A phenylalanine on a loop, next to a lysine, marks the binding site on the target, a DksA C4-type domain-containing protein from Alcaligenaceae. The binder is an 83-residue minibinder. All structures and outcomes described here are computed predictions, and none comes from an experiment.

Target sequence: MTEARARLDFLTVTYPRLFPVGPLAWGFEHGDGWTELIATLCERLNTILEADSDARFGVRQVKEKFGALRFYYELKQARDDTVRLIRQAVDLAETASASVCESCGRPSQMRRDDGWYTTRCELCYPNPA

Starting binder: QPLYPSGFFDREFILQVVNGGSDDPLDEFQSIFRVIRQTLVESTDPEDRRVFRRAEQLLEALAGLKSLSEEDVQRLIDIVESQ

The two are predicted to dock like this:
């Protein structure tokens, strides 16, 4: 287990309100390079939820799809401003993932290689068509 | 150098999303097109501006839809294959 994987797994311990049923069934389904991005998102979401004690939040799945982060969650009993802030935070993280190497976290851009989409930098781009 | 080449979205991409087993292909299209649009919103590179405008066309074609029909999918294909 890499240090990054251990850090990702530990997010479910650090932010129990984001992970009310504990670890994700499929873990974090993306490369290690988005670890900091996701940790930053989790911290922001937790802060938003601290301001709305009635809100019920749960992460459902975190994965890569077509080169970008997909962060799926459920939200119930939240005030309208909480709903908006959470949507904004998730949208910003998903957008940022298209500029962050999925493998190593260095600046990158989304690439298309023979019908396959990925966001990986020049050093981490190992699979030409 | 552009962040995204002009052929970044094509027919194969559209069909991969539709046929890829997603529970909600409409949401997947909206998510990726929004990501690309927002990434390129301030780029001045001419090819990025073409991809940005293409993402806007695609999002407009999806606006207000509750689900994707075969006609909606064909419209997306027509957009990505247009000059």

That phenylalanine is target Phe66, and the binder's first helix lies against it. The binder's opening loop runs along target residues Gln109 to Arg112 and meets Tyr117, while its second helix reaches from target Lys65 and Arg70 to Glu94 and Thr95. Each variant makes one change to the parent, the best design up to that point.

## Val17 to Leu

Binder Val17, in the first helix, rests against target Phe66. With Leu in its place, the variant is predicted to bind about as well as the parent, and Val stays. Leu also meets Phe66, and although some contacts shift elsewhere, its extra carbon seems to add nothing.

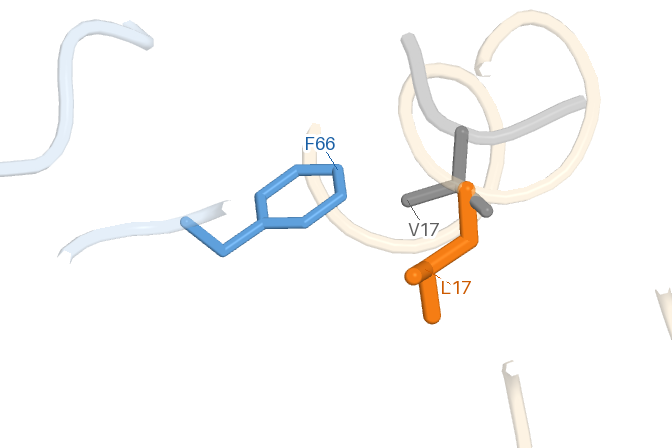
Val17 to Leu beside target Phe66, with the old side chain in gray, the new one in orange and target residues in blue. In every panel, a dashed line is a polar contact in that particular model; only those that persist from model to model count as bonds in the text.

## Phe13 to Lys

A turn earlier, binder Phe13 lies against target Phe66 and Tyr117. Changing it to Lys gives a poorer predicted binder. No reliable pose emerges, but a charged amine is probably ill suited to a place where the target's rings would partly shield it from water.

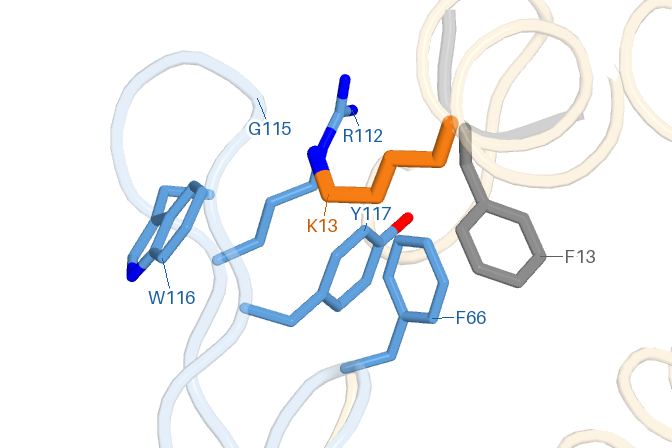
Phe13 to Lys, laid onto the parent's pose, near target Phe66, Arg112 and Tyr117.

## Phe8 to Ser

Phe8, in the binder's opening loop, nestles among target Met110, Arg111, Arg112 and Tyr117. The Ser variant is predicted to bind worse. Its placement is uncertain, and the likely cause is that a small hydroxyl side chain cannot cover the surface the ring covers.

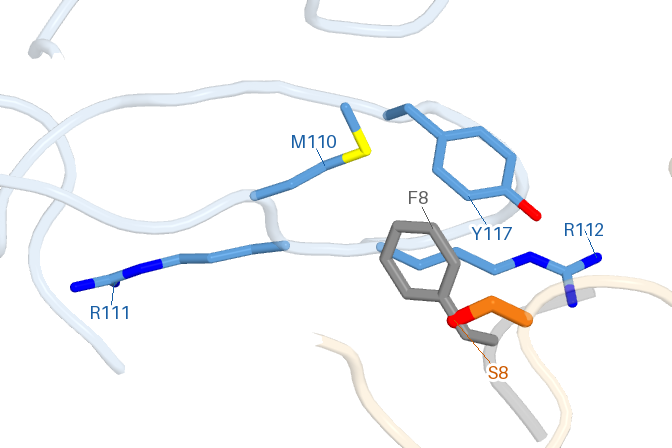
Phe8 to Ser among target Met110, Arg111, Arg112 and Tyr117.

## Phe9 to Ile

The next binder residue, Phe9, only grazes target Tyr117. Ile here makes a better predicted binder, which becomes the parent. Ile touches Tyr117 just as lightly. Elsewhere, binder Asp27 gains a hydrogen bond to target Tyr72, and the second helix loses some packing. The local contacts do not explain the gain.

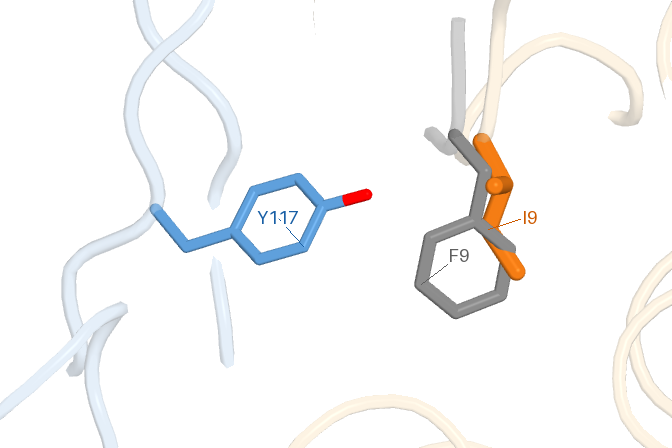
Phe9 to Ile beside target Tyr117.

## Asp27 to Tyr

In the second helix, binder Asp27 forms a salt bridge with target Arg70 as well as its hydrogen bond to Tyr72. With Tyr there, the design is predicted to bind worse. The new ring leans on Tyr72 but makes neither polar link. Hydrogen bonds gained elsewhere apparently fail to make up for that loss.

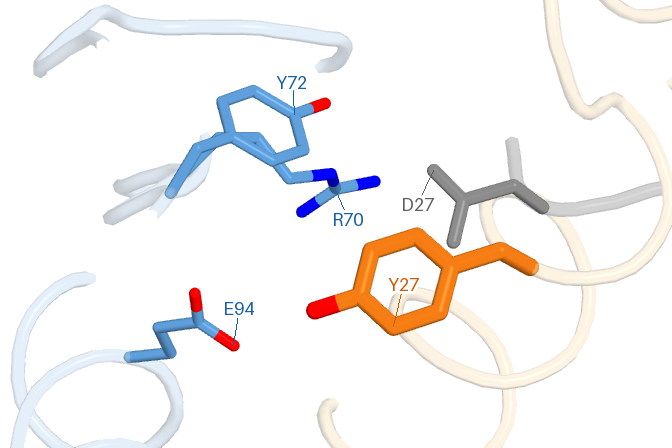
Asp27 to Tyr with target Arg70, Tyr72 and Glu94.

## Phe13 to Leu

Binder Phe13, against target Phe66 and Tyr117, now changes to Leu. This variant is predicted to bind better and is carried forward. Leu keeps both partners, while binder Gln16 gains contact with target Phe66 and the Gly115 backbone, and binder Arg34 reaches target Asp91. Taken with the Lys variant, this suggests a need for a nonpolar group, with the smaller Leu perhaps letting the helix settle closer.

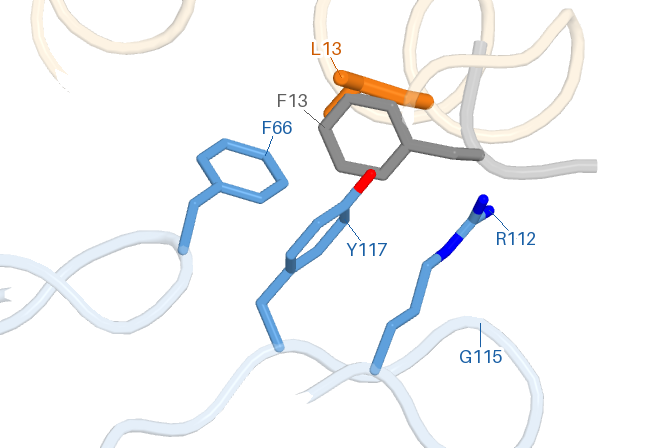
Phe13 to Leu near target Phe66, Arg112, Gly115 and Tyr117.

## Val35 to Ala

Binder Val35, in the second helix, sits against target Ala68, Glu94 and Thr95. Trimming it to Ala yields a far poorer predicted binder. The complex has no dependable arrangement, plausibly because the missing methyl groups leave a gap between the helix and the target.

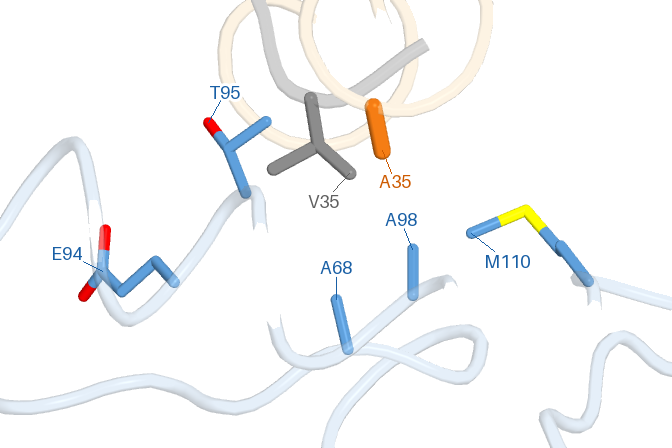
Val35 to Ala near target Ala68, Glu94 and Thr95.

## Glu28 to Leu

Binder Glu28, also in the second helix, lies along target Lys65 and Phe66 and pairs with Arg70. The Leu variant is predicted to bind much worse. It cannot be placed with confidence. Leu could supply nonpolar contact, but it presumably leaves the target's positive charges short of a partner.

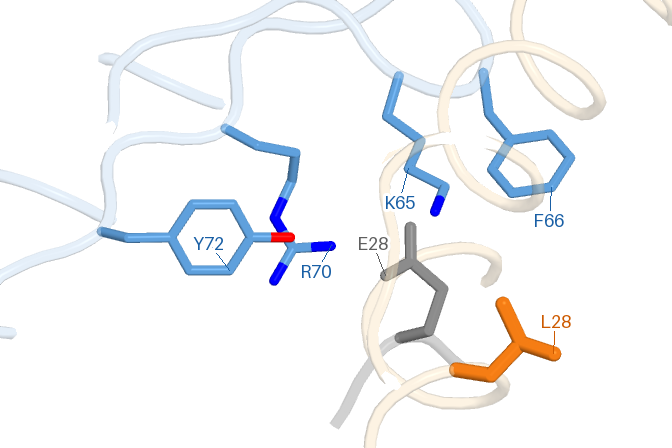
Glu28 to Leu, laid onto the parent's pose, with target Lys65, Phe66, Arg70 and Tyr72.

## Thr39 to Asp

Farther along that helix, binder Thr39 brushes target Thr95 and Ala98. Asp at this position makes a much poorer predicted binder. No clear binding mode results. A carboxylate may be costly to desolvate here, and the acidic Glu94 on the same target helix may repel it.

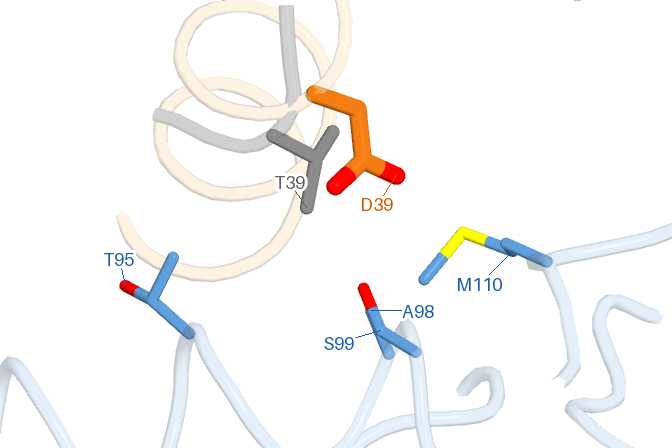
Thr39 to Asp near target Thr95, Ala98, Ser99 and Met110.

## Thr39 to Leu

The same binder Thr39, at the fringe of target Thr95 and Ala98, changes to Leu. The result is predicted to bind worse, so Thr remains. Leu does press on Ala98, but distant binder Leu3 loses a backbone hydrogen bond to target Gln109. Both changes at this position fit a preference for a small, uncharged residue.

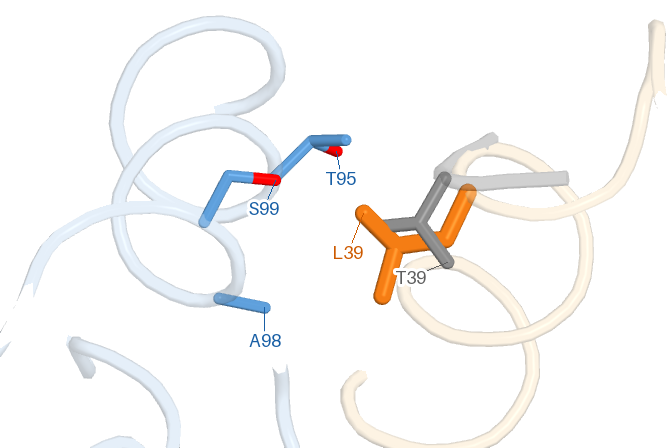
Thr39 to Leu near target Thr95, Ala98 and Ser99.

## Glu28 to Asp

Binder Glu28, which touches target Lys65 and Phe66 and pairs with Arg70, is shortened to Asp. The variant is a better predicted binder and takes over as parent. Asp forms salt bridges with both Lys65 and Arg70. Binder Asp27 regains its hydrogen bond to target Tyr72, though binder Ser31 loses its own to Arg70. Given the Leu result, the charge seems important, and the shorter chain probably positions it better.

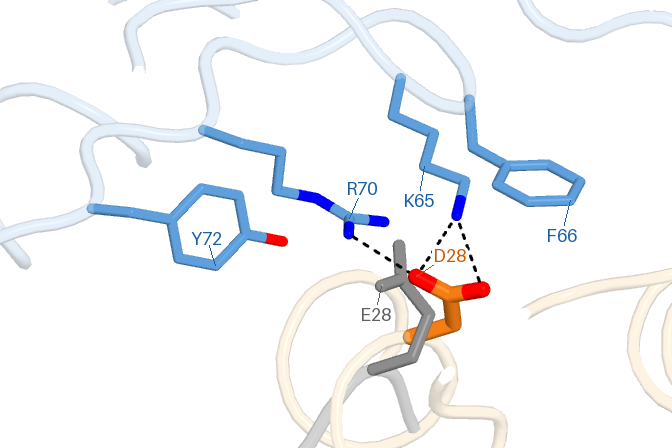
Glu28 to Asp with target Lys65, Phe66, Arg70 and Tyr72.

## Asp10 to Thr

Binder Asp10, in the loop just before the first helix, forms a salt bridge with target Arg112. With Thr instead, the design is predicted to bind about equally well, and the parent stands. Thr rests against Arg112, but the salt bridge disappears, as does that from binder Glu12. These charge pairs therefore appear dispensable.

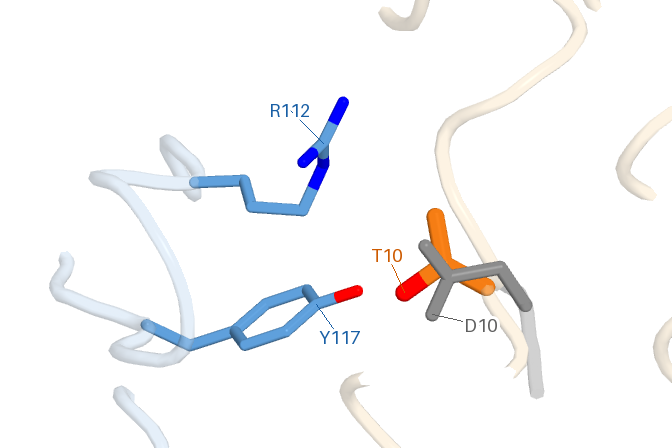
Asp10 to Thr beside target Arg112 and Tyr117.

## Val35 to Phe

Binder Val35, touching target Ala68 and Thr95 in this parent, is enlarged to Phe. A far poorer predicted binder results. There is no trustworthy pose to inspect, but the ring is probably too bulky. Since Ala also fares badly, the space seems closely matched to Val.

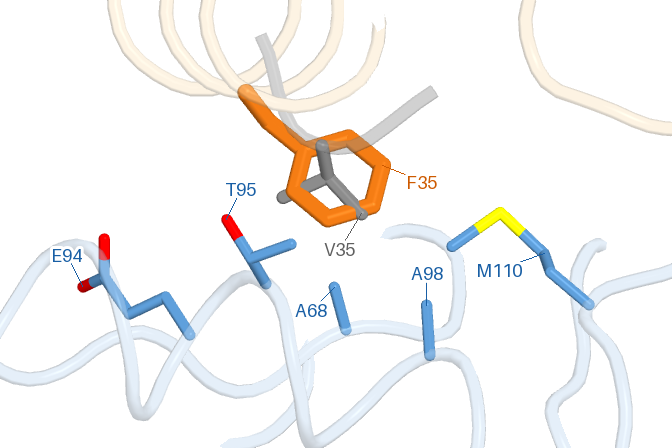
Val35 to Phe near target Ala68, Glu94 and Thr95.

## Asp10 to Leu

Binder Asp10, the partner of target Arg112, now changes to Leu. This variant is predicted to bind far worse. Leu finds no lasting contact, and the loop loses its contacts from binder Leu3 to target Gln109 and from binder Phe8 to target Arg111. As Thr is tolerated, lost charge is an unlikely explanation. Asp and Thr can both cap the start of a helix, and may shape the loop in a way Leu cannot.

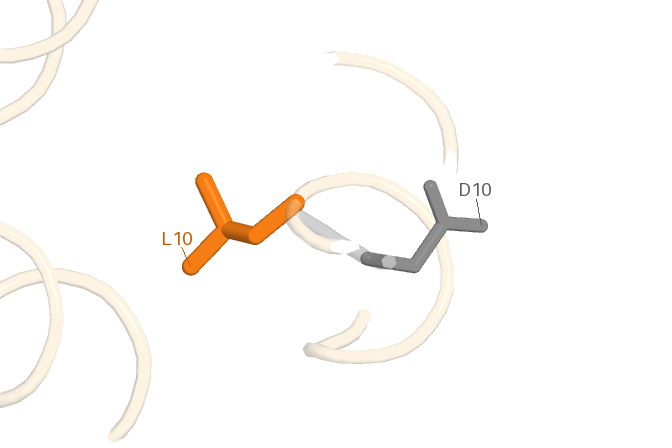
Asp10 to Leu, with the parent laid onto the variant's pose.

## Ile9 to Phe

Binder Ile9, in glancing contact with target Tyr117, changes back to Phe. The reverted design is a much poorer predicted binder. Phe9 has no stable hold on the target, and despite some gains elsewhere, neighboring Phe8 loses contact with target Arg111 and Tyr117. Both comparisons favor Ile, which may act indirectly by setting the shape of the loop.

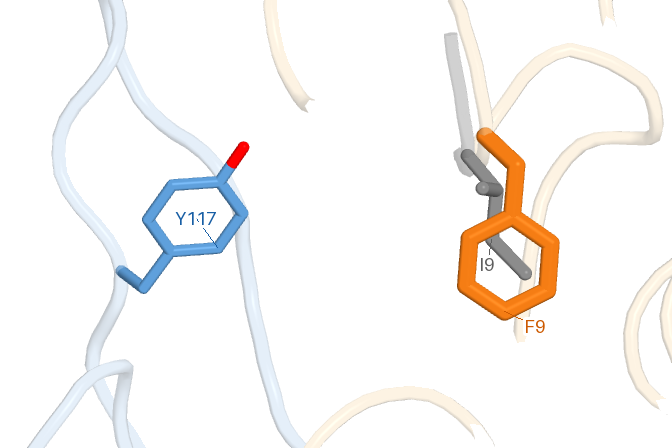
Ile9 to Phe beside target Tyr117.

## Ile32 to Phe

Binder Ile32, in the second helix, touches target Phe66. With Phe here, the variant is predicted to bind better, and the change is kept. The ring holds on to Phe66 and extends to target Met110 and Tyr117, while binder Val35 regains target Glu94. It probably fills a nonpolar space that Ile only partly occupies, outweighing some contact lost in the opening loop.

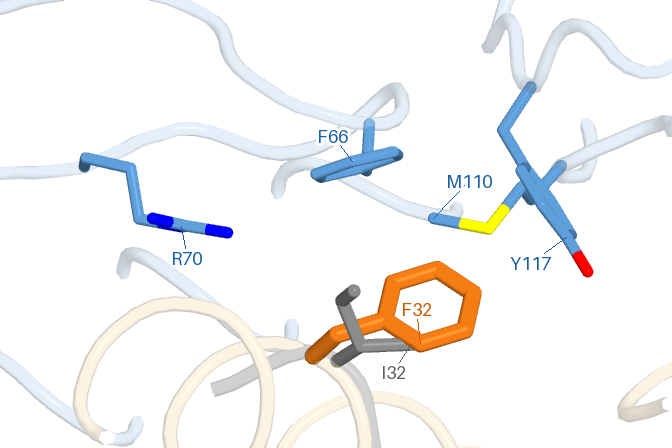
Ile32 to Phe among target Phe66, Arg70, Met110 and Tyr117.

## The resulting design

The best design overall carries Phe9 to Ile, Phe13 to Leu, Glu28 to Asp and Ile32 to Phe. It is predicted to bind far better than the start, with a confidently modelled interface.

Final binder: QPLYPSGFIDRELILQVVNGGSDDPLDDFQSFFRVIRQTLVESTDPEDRRVFRRAEQLLEALAGLKSLSEEDVQRLIDIVESQ

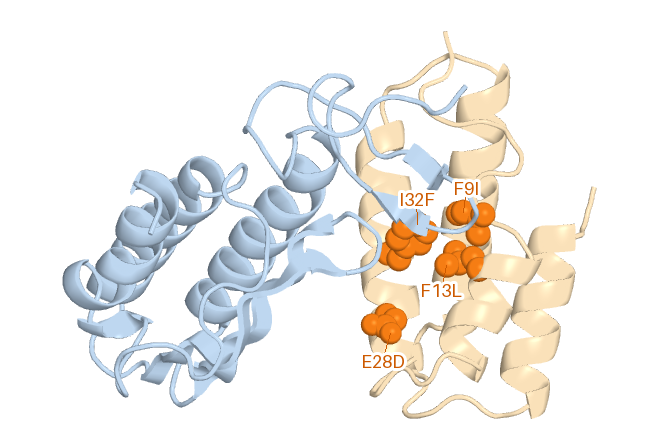
The whole final complex, with the target in pale blue, the binder in pale orange and side chains that differ from the start as orange spheres.

## What the target wants

The predictions favor nonpolar cover for target Phe66, Met110 and Tyr117, supplied by binder Phe8, Leu13 and Phe32, with Val or Leu at position 17. Beside this patch, they favor Asp at binder positions 27 and 28, facing target Lys65, Arg70 and Tyr72. Against the target's helix, binder position 35 does best with Val and position 39 with the small, neutral Thr. In the binder's loop, Ile is preferred at position 9 and a short polar residue, Asp or Thr, at position 10.

The binder changes that the predictions disfavor are shrinking Phe8, putting Phe at 9 or Leu at 10, placing Lys at 13, removing the acid at 27 or 28, making 35 much smaller or larger, and adding negative charge or bulk at 39.